# Pairing a minibinder with a strand of a Pseudomonas DUF1652 protein

A phenylalanine projects from a β-strand of the target, a DUF1652 domain-containing protein from Pseudomonas. A 94-residue minibinder lays its first strand alongside that strand and brings its third helix against the aromatic ring. All structures and binding effects described here are predicted by computation, and none is measured in a laboratory.

Target: MLSTLELRYLIERSFLPMYCACSVASDNCLTVRVYSPETGRIDLFSTGISCSELNSNRAIENMLANLRNDLNAHTEQLSLARIH

Starting binder: GRLRVVDRRLNASLERDGDRLTLTKEIPAAKRREFFDAYSALRGRGITSVELSALSSSRARMRLVMEAPLSEELDILLRRNFGPFYRRARALLQ

Backbone model:
């Protein structure tokens, strides 16, 4: 089991070189902000990630994959929008 | 600009890519017709696409594609149906 601090560190490291800030709300849910290194603007704001459900390595790996998919799908859609 | 706002507890997202806004939300399957009818009435007046897909017998996913800036009529409907999630996501897109 990872502590809250270990979870935050793990999440923030997984997005390098993009800046990522992870915080815990009073309802024990994580909020993750990922920023573009080129623009400094936020690219992903994800909230409602329950810490209590991150109680296994598989759950943590699934959460990280979901976060990366959220970010990557946004990037792919942006590229398609540029065509038009 | 681009930004994606996600709420994992609500299974909702709002994404902005230029003038394109995409809202995705899980809804009760029983509400599919009501939501489809309401948002389809706004096609050509701010909404370009309304899609619904089944997740289970009780759950469905709605996907709305819209053009910014949103009309007041559409903004009111989204606030009514998606409340605090929409309000927070909209503020972050400013």
């Amino acid at each position: 089991m990872l502590s809250t601090l270990e979870l935050r560190y793990l999440i923030e490291r997984s997005f390098l070189p993009m800046y990522c800030a992870c915080s815990v709300a009073s309802d024990n849910c994580l909020t993750v902000r990922v920023y573009s290194p080129e623009t400094g603007r936020i690219d992903l704001f994800s909230t409602g990630i329950s810490c209590s459900e991150l109680n296994s390595n598989r759950a943590i790996e699934n959460m990280l994959a979901n976060l990366r998919n959220d970010l990557n799908a946004h990037t792919e859609q942006l590229s398609l929008a540029r065509i038009h | 600009g681009r930004l994606r706002v996600v709420d994992r507890r609500l299974n909702a997202s709002l994404e902005r890519d230029g003038d394109r806004l995409t809202l995705t939300k899980e809804i009760p399957a029983a509400k599919r017709r009501e939501f489809f009818d309401a948002y389809s009435a706004l096609r050509g007046r701010g909404i370009t696409s309304v899609e619904l897909s089944a997740l289970s017998s009780s759950r469905a996913r709605m996907r709305l594609v819209m053009e910014a800036p949103l009309s007041e009529e559409l903004d009111i409907l989204l606030r009514r149906n998606f409340g605090p999630f929409y309000r927070r996501a909209r503020a972050l897109l400013q």

Binder residues R4, V6 and R8 form backbone hydrogen bonds along target residues D43, F45 and T47. Each round makes one mutation in the reference, the best binder so far, and is compared with it.

## The start of the paired strand and its surroundings

Round 1 makes R2V in the binder's opening loop, where arginine rests against target H74 and T75. Predicted affinity decreases. Valine finds no lasting contact, the binder shifts, and its R9 loses a backbone hydrogen bond to target G48. The longer side chain probably helps anchor this end.

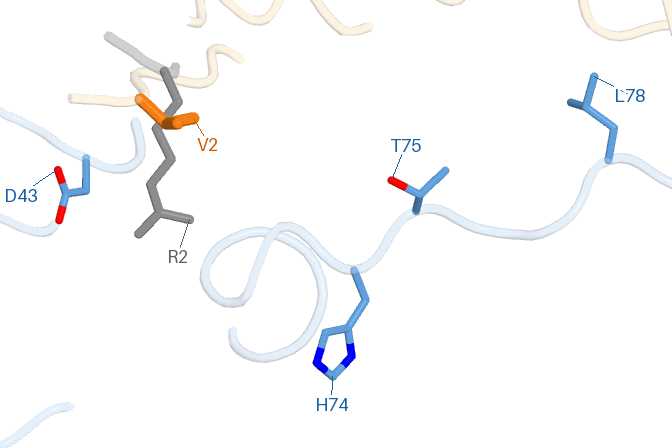
R2V near target H74 and T75, with the old side chain gray, the new one orange and target residues blue. Each close-up shows one of several predicted models, with close polar atoms joined by dashes; only those that persist from model to model count as bonds in the text.

Round 2 tests L3N, replacing a first-strand leucine that touches target I42, D43 and L44. Predicted affinity is about the same, and leucine stays. Asparagine touches D43 and hydrogen-bonds to the I42 backbone, which may offset the lost hydrophobic contact.

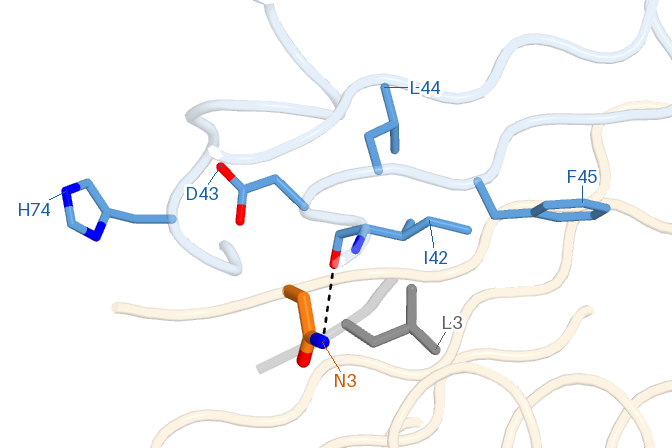
L3N beside target I42, D43 and L44.

In round 3, E15K reverses the charge of a second-strand residue lying against target H74. Predicted affinity holds level, and the mutation is not kept. Lysine has no steady target contact, suggesting that this touch on H74 contributes little.

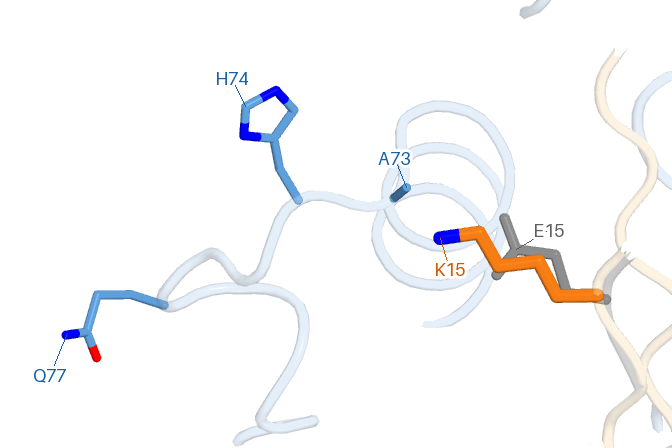
E15K near target A73, H74 and Q77.

Round 4, L3W, returns to the leucine beside target I42, D43 and L44. Predicted affinity decreases. Tryptophan retains only D43, perhaps because its broad ring cannot settle where leucine does.

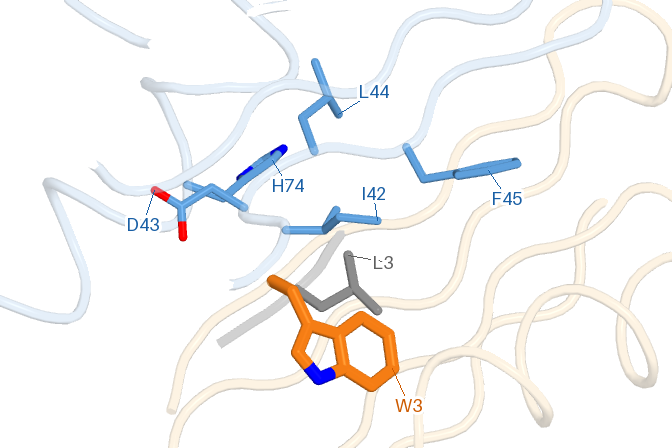
L3W beside target I42, D43 and L44.

## The loop beside target S46 and D70

Round 5 introduces R8E just past the binder's first strand. Besides pairing with the target's T47 backbone, arginine touches I49 and N66, hydrogen-bonds to the N66 backbone and forms a salt bridge with D70. Predicted affinity decreases sharply. No reliable binding pose emerges, and repulsion between glutamate and D70 is a plausible cause.

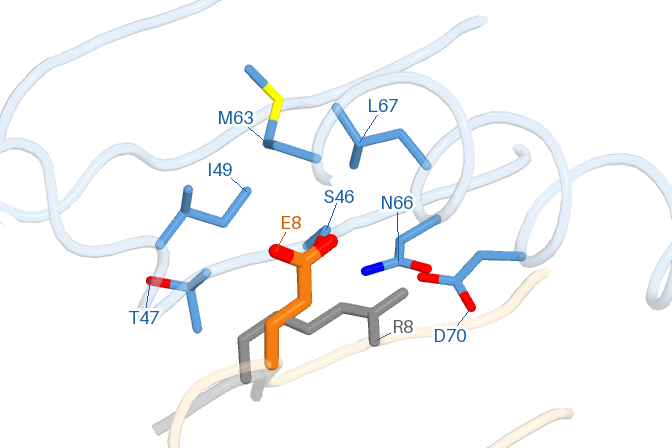
R8E overlaid on the earlier pose, near target I49, N66 and D70.

Round 6 replaces the same arginine, with its links to target N66 and D70, through R8H. Predicted affinity increases, and this design becomes the reference. Histidine keeps the T47 and I49 contacts and hydrogen-bonds to target S46 and D70. These short-range bonds apparently outweigh losing the salt bridge, the N66 contacts, binder R4's packing against D70 and binder R9's backbone bond to G48.

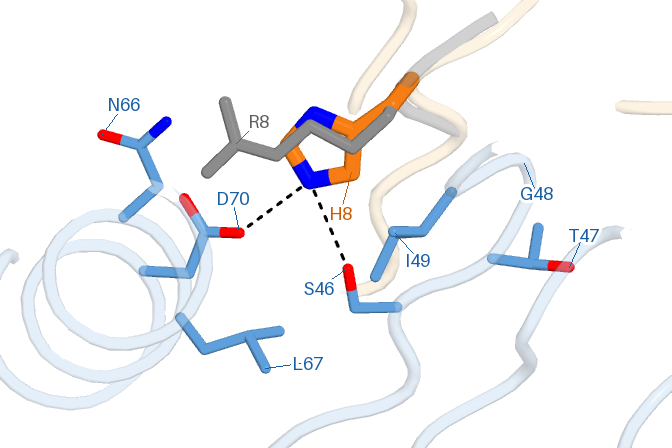
R8H among target S46, T47, I49 and D70.

## The strand pair and the scaffold behind it

Round 7 makes L14I at a second-strand position with no steady target contact. Predicted affinity is essentially unchanged, so leucine remains. Isoleucine also stays off the target and presumably serves the fold equally well.

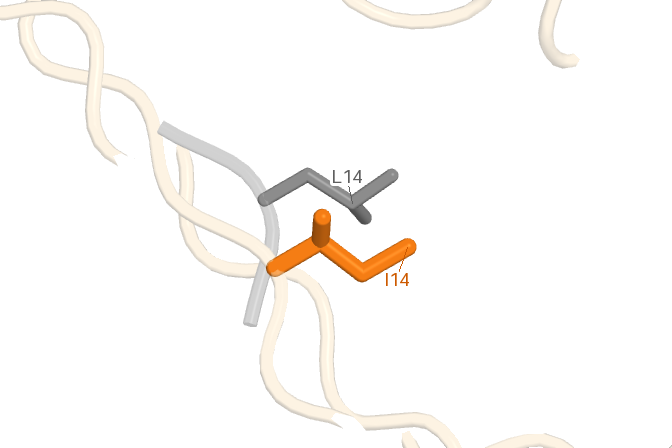
L14I, with no target residue close enough to show.

In round 8, V5F enlarges the first-strand valine that sits against target F45. A large decrease in predicted affinity follows. Phenylalanine touches both F45 and T47, but R88 in the binder's third helix loses contact with F45. The ring may crowd the space where strand and helix meet the target.

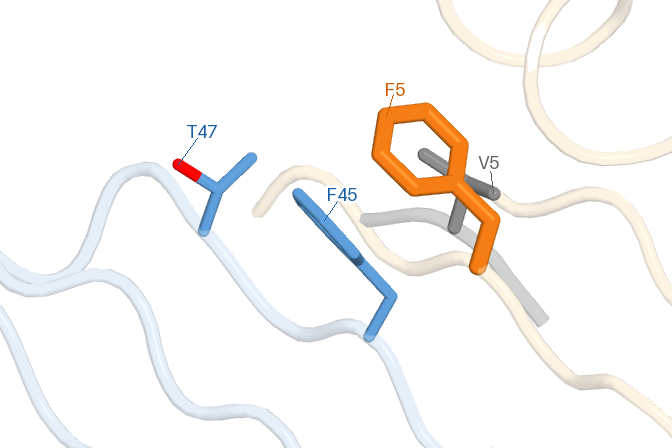
V5F next to target F45 and T47.

Round 9, H8T, replaces the histidine that bonds to target S46 and D70 and touches I49. Predicted affinity decreases. Threonine bonds only to the T47 backbone, although binder R4 gains packing against target L44 and D70. Losing histidine's side-chain contacts probably accounts for the drop.

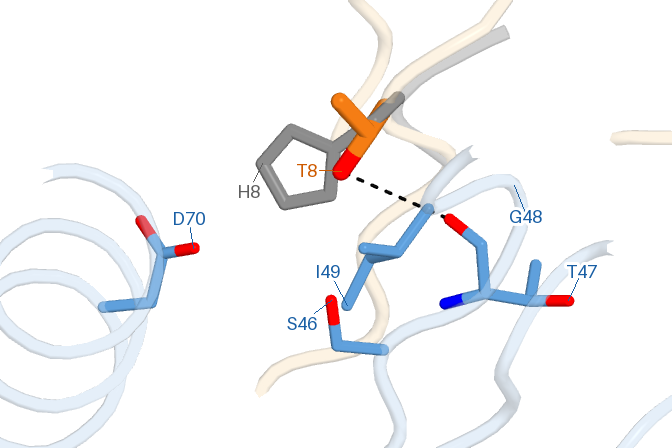
H8T among target S46, T47, I49 and D70.

Round 10 tests L3Y, where the reference's leucine touches target I42 and D43. Predicted affinity decreases steeply. Like tryptophan, tyrosine keeps only D43, which suggests that aromatic rings fit poorly here.

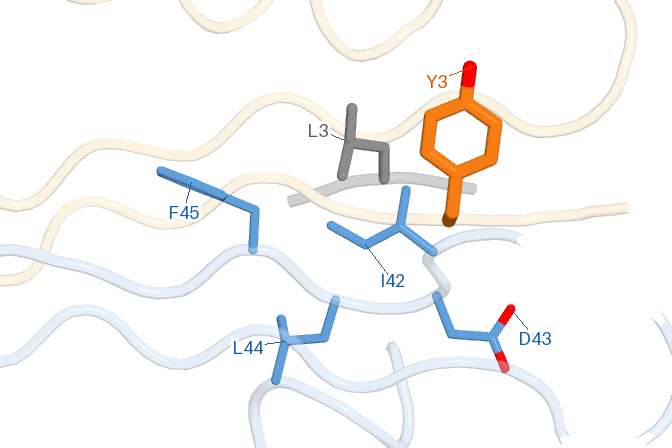
L3Y beside target I42, D43 and L44.

With V5K, round 11 puts a charge in place of the valine against target F45. The decrease in predicted affinity is large. Lysine still touches F45, while binder D7 gains a hydrogen bond to T47 and binder H8 gains packing against D70. However, binder V6 and R88 lose their respective contacts with target S46 and F45. A long, charged chain seems ill suited to this compact, nonpolar spot.

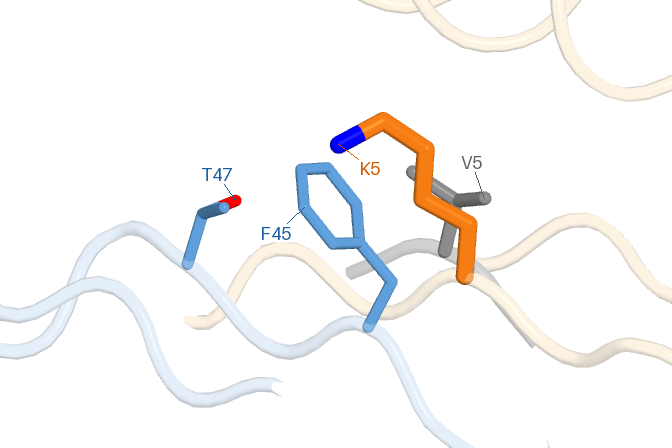
V5K next to target F45 and T47.

Round 12 makes V5W, again at the valine facing target F45. Predicted affinity decreases greatly. Tryptophan touches F45, both it and binder D7 hydrogen-bond to target T47, and binder R4 gains L44. Yet binder L3, V6 and R88 lose their packing against D43, S46 and F45, respectively, so the added bulk probably disturbs the fit along the strand.

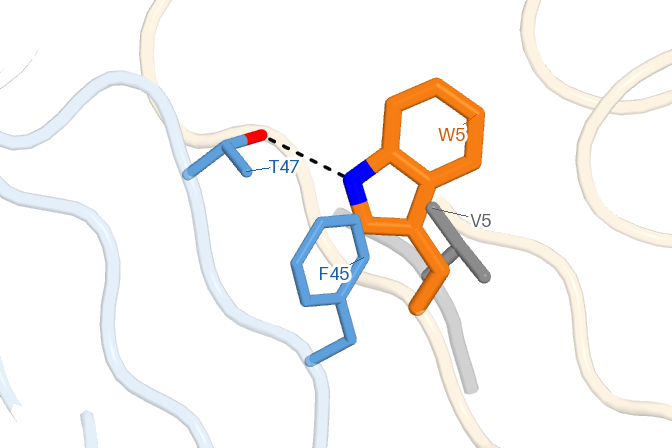
V5W next to target F45 and T47.

In round 13, L3E puts an acid in place of the leucine touching target I42 and D43. Predicted affinity decreases. Glutamate exchanges both contacts for a salt bridge with target R41, apparently a poor trade. Each unfavorable replacement at this position loses I42, whereas the tolerated asparagine still engages it.

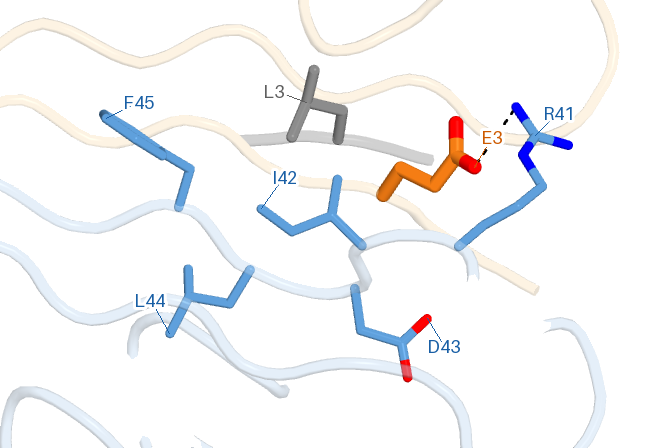
L3E near target R41, I42 and D43.

Round 14 makes I76L in the binder's second helix, where isoleucine has no stable target contact. Predicted affinity barely moves, and the R8H design remains the reference. Leucine likewise makes no lasting contact, consistent with a conservative swap outside the interface.

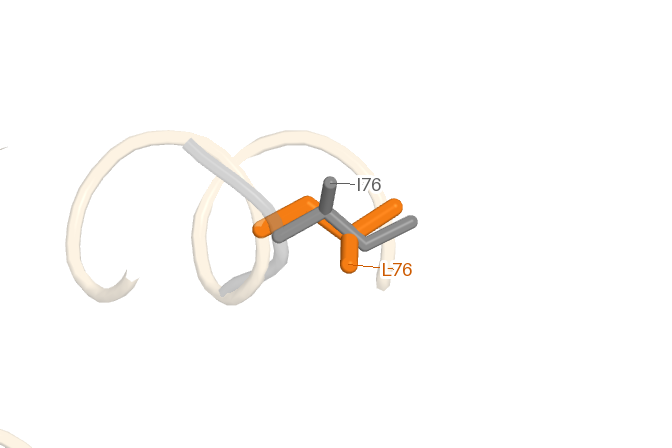
I76L, with no target residue close enough to show.

## The strand-to-loop junction at target T47

Round 15, D7K, reverses the charge of the aspartate that ends the binder's first strand and touches target T47. Predicted affinity decreases sharply. The variant cannot be placed on the target with confidence, so its contacts offer no explanation.

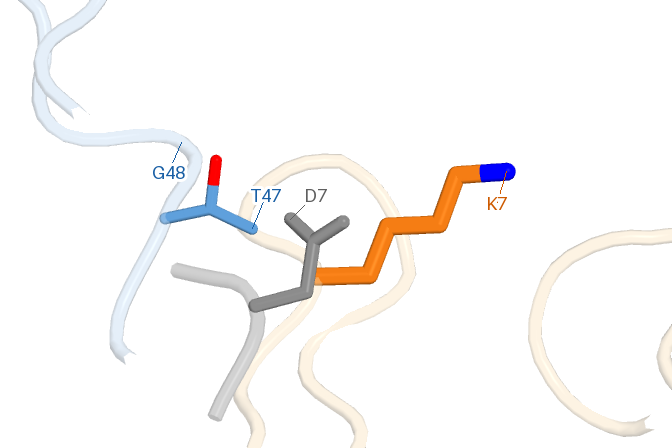
D7K overlaid on the earlier pose, near target T47 and G48.

Round 16 tests H8N, replacing the histidine that bonds to target S46 and D70 and lies against I49. Predicted affinity increases, making this the new reference. Asparagine keeps the S46 bond, the T47 backbone pairing and the I49 contact. It gives up D70 but adds a hydrogen bond to the T47 backbone and touches G48.

Elsewhere, binder R2 bonds to the target's A73 backbone and binder R4 packs against L44 and D70, while binder D7 and R88 lose their packing against T47 and F45. The small amide, both a donor and an acceptor, seems to combine histidine's hold on S46 with threonine's hold on the backbone.

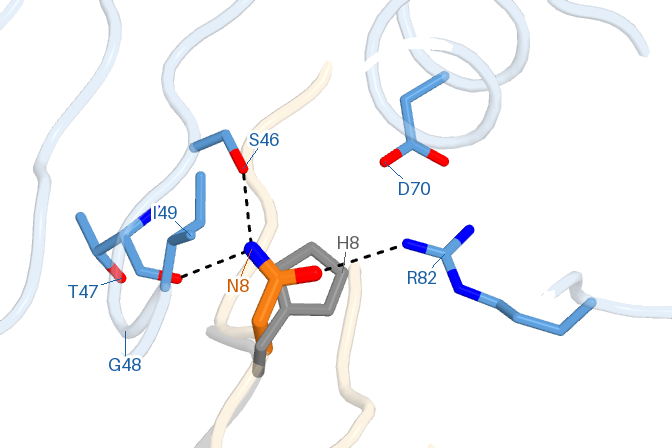
H8N among target S46, T47, G48 and I49.

In round 17, D7E lengthens an aspartate that now only grazes target T47. Predicted affinity decreases steeply, and no dependable pose is found. Since glutamate and lysine both fare badly, charge alone is an unlikely explanation. Aspartate may shape the turn out of the strand, but the contacts do not establish this.

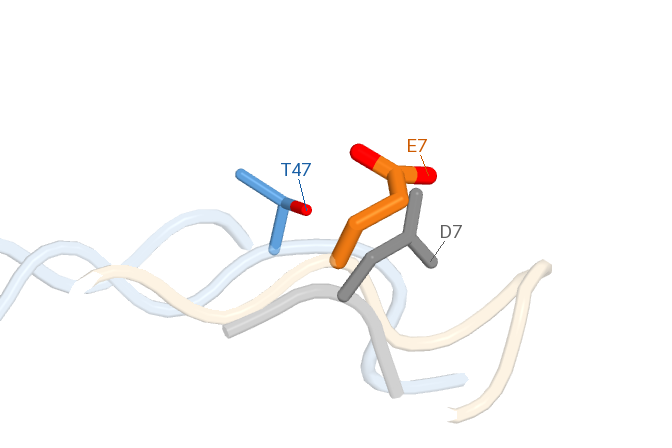
D7E overlaid on the earlier pose, near target T47.

## The whole interface

The best design comes from round 16. It differs from the start only by R8N, reached through histidine, and its predicted affinity is much higher, with a confidently modelled interface.

Final binder: GRLRVVDNRLNASLERDGDRLTLTKEIPAAKRREFFDAYSALRGRGITSVELSALSSSRARMRLVMEAPLSEELDILLRRNFGPFYRRARALLQ

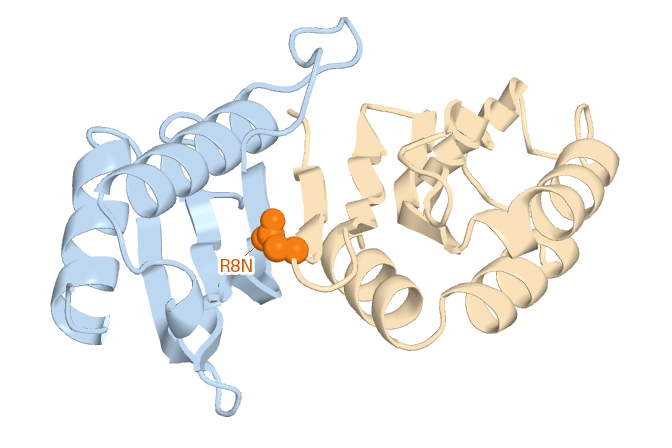
The final complex, with the target pale blue, the binder pale orange and the R8N side chain as orange spheres.

The predictions favor a binder whose backbone at positions 4, 6 and 8 pairs with target D43, F45 and T47. Binder R4 and V6 also pack against target D70, binder R9 forms a salt bridge with D27, and binder L92 meets F45, although no round varies these residues.

At binder position 8, the preference is for a compact polar side chain that bonds to target S46 and touches I49, with asparagine ahead of histidine. Position 5 favors the small, nonpolar valine against target F45. Position 3 accepts leucine or asparagine, both of which engage target I42, while position 2 prefers arginine to valine and position 7 does best with aspartate.

The predictions argue against aromatic rings at binder positions 3 and 5, lysine at 5 and 7, glutamate at 3, 7 and 8, and threonine at 8. Along this strand, they favor a new hydrogen bond or salt bridge only when the side chain making it also appears to fit.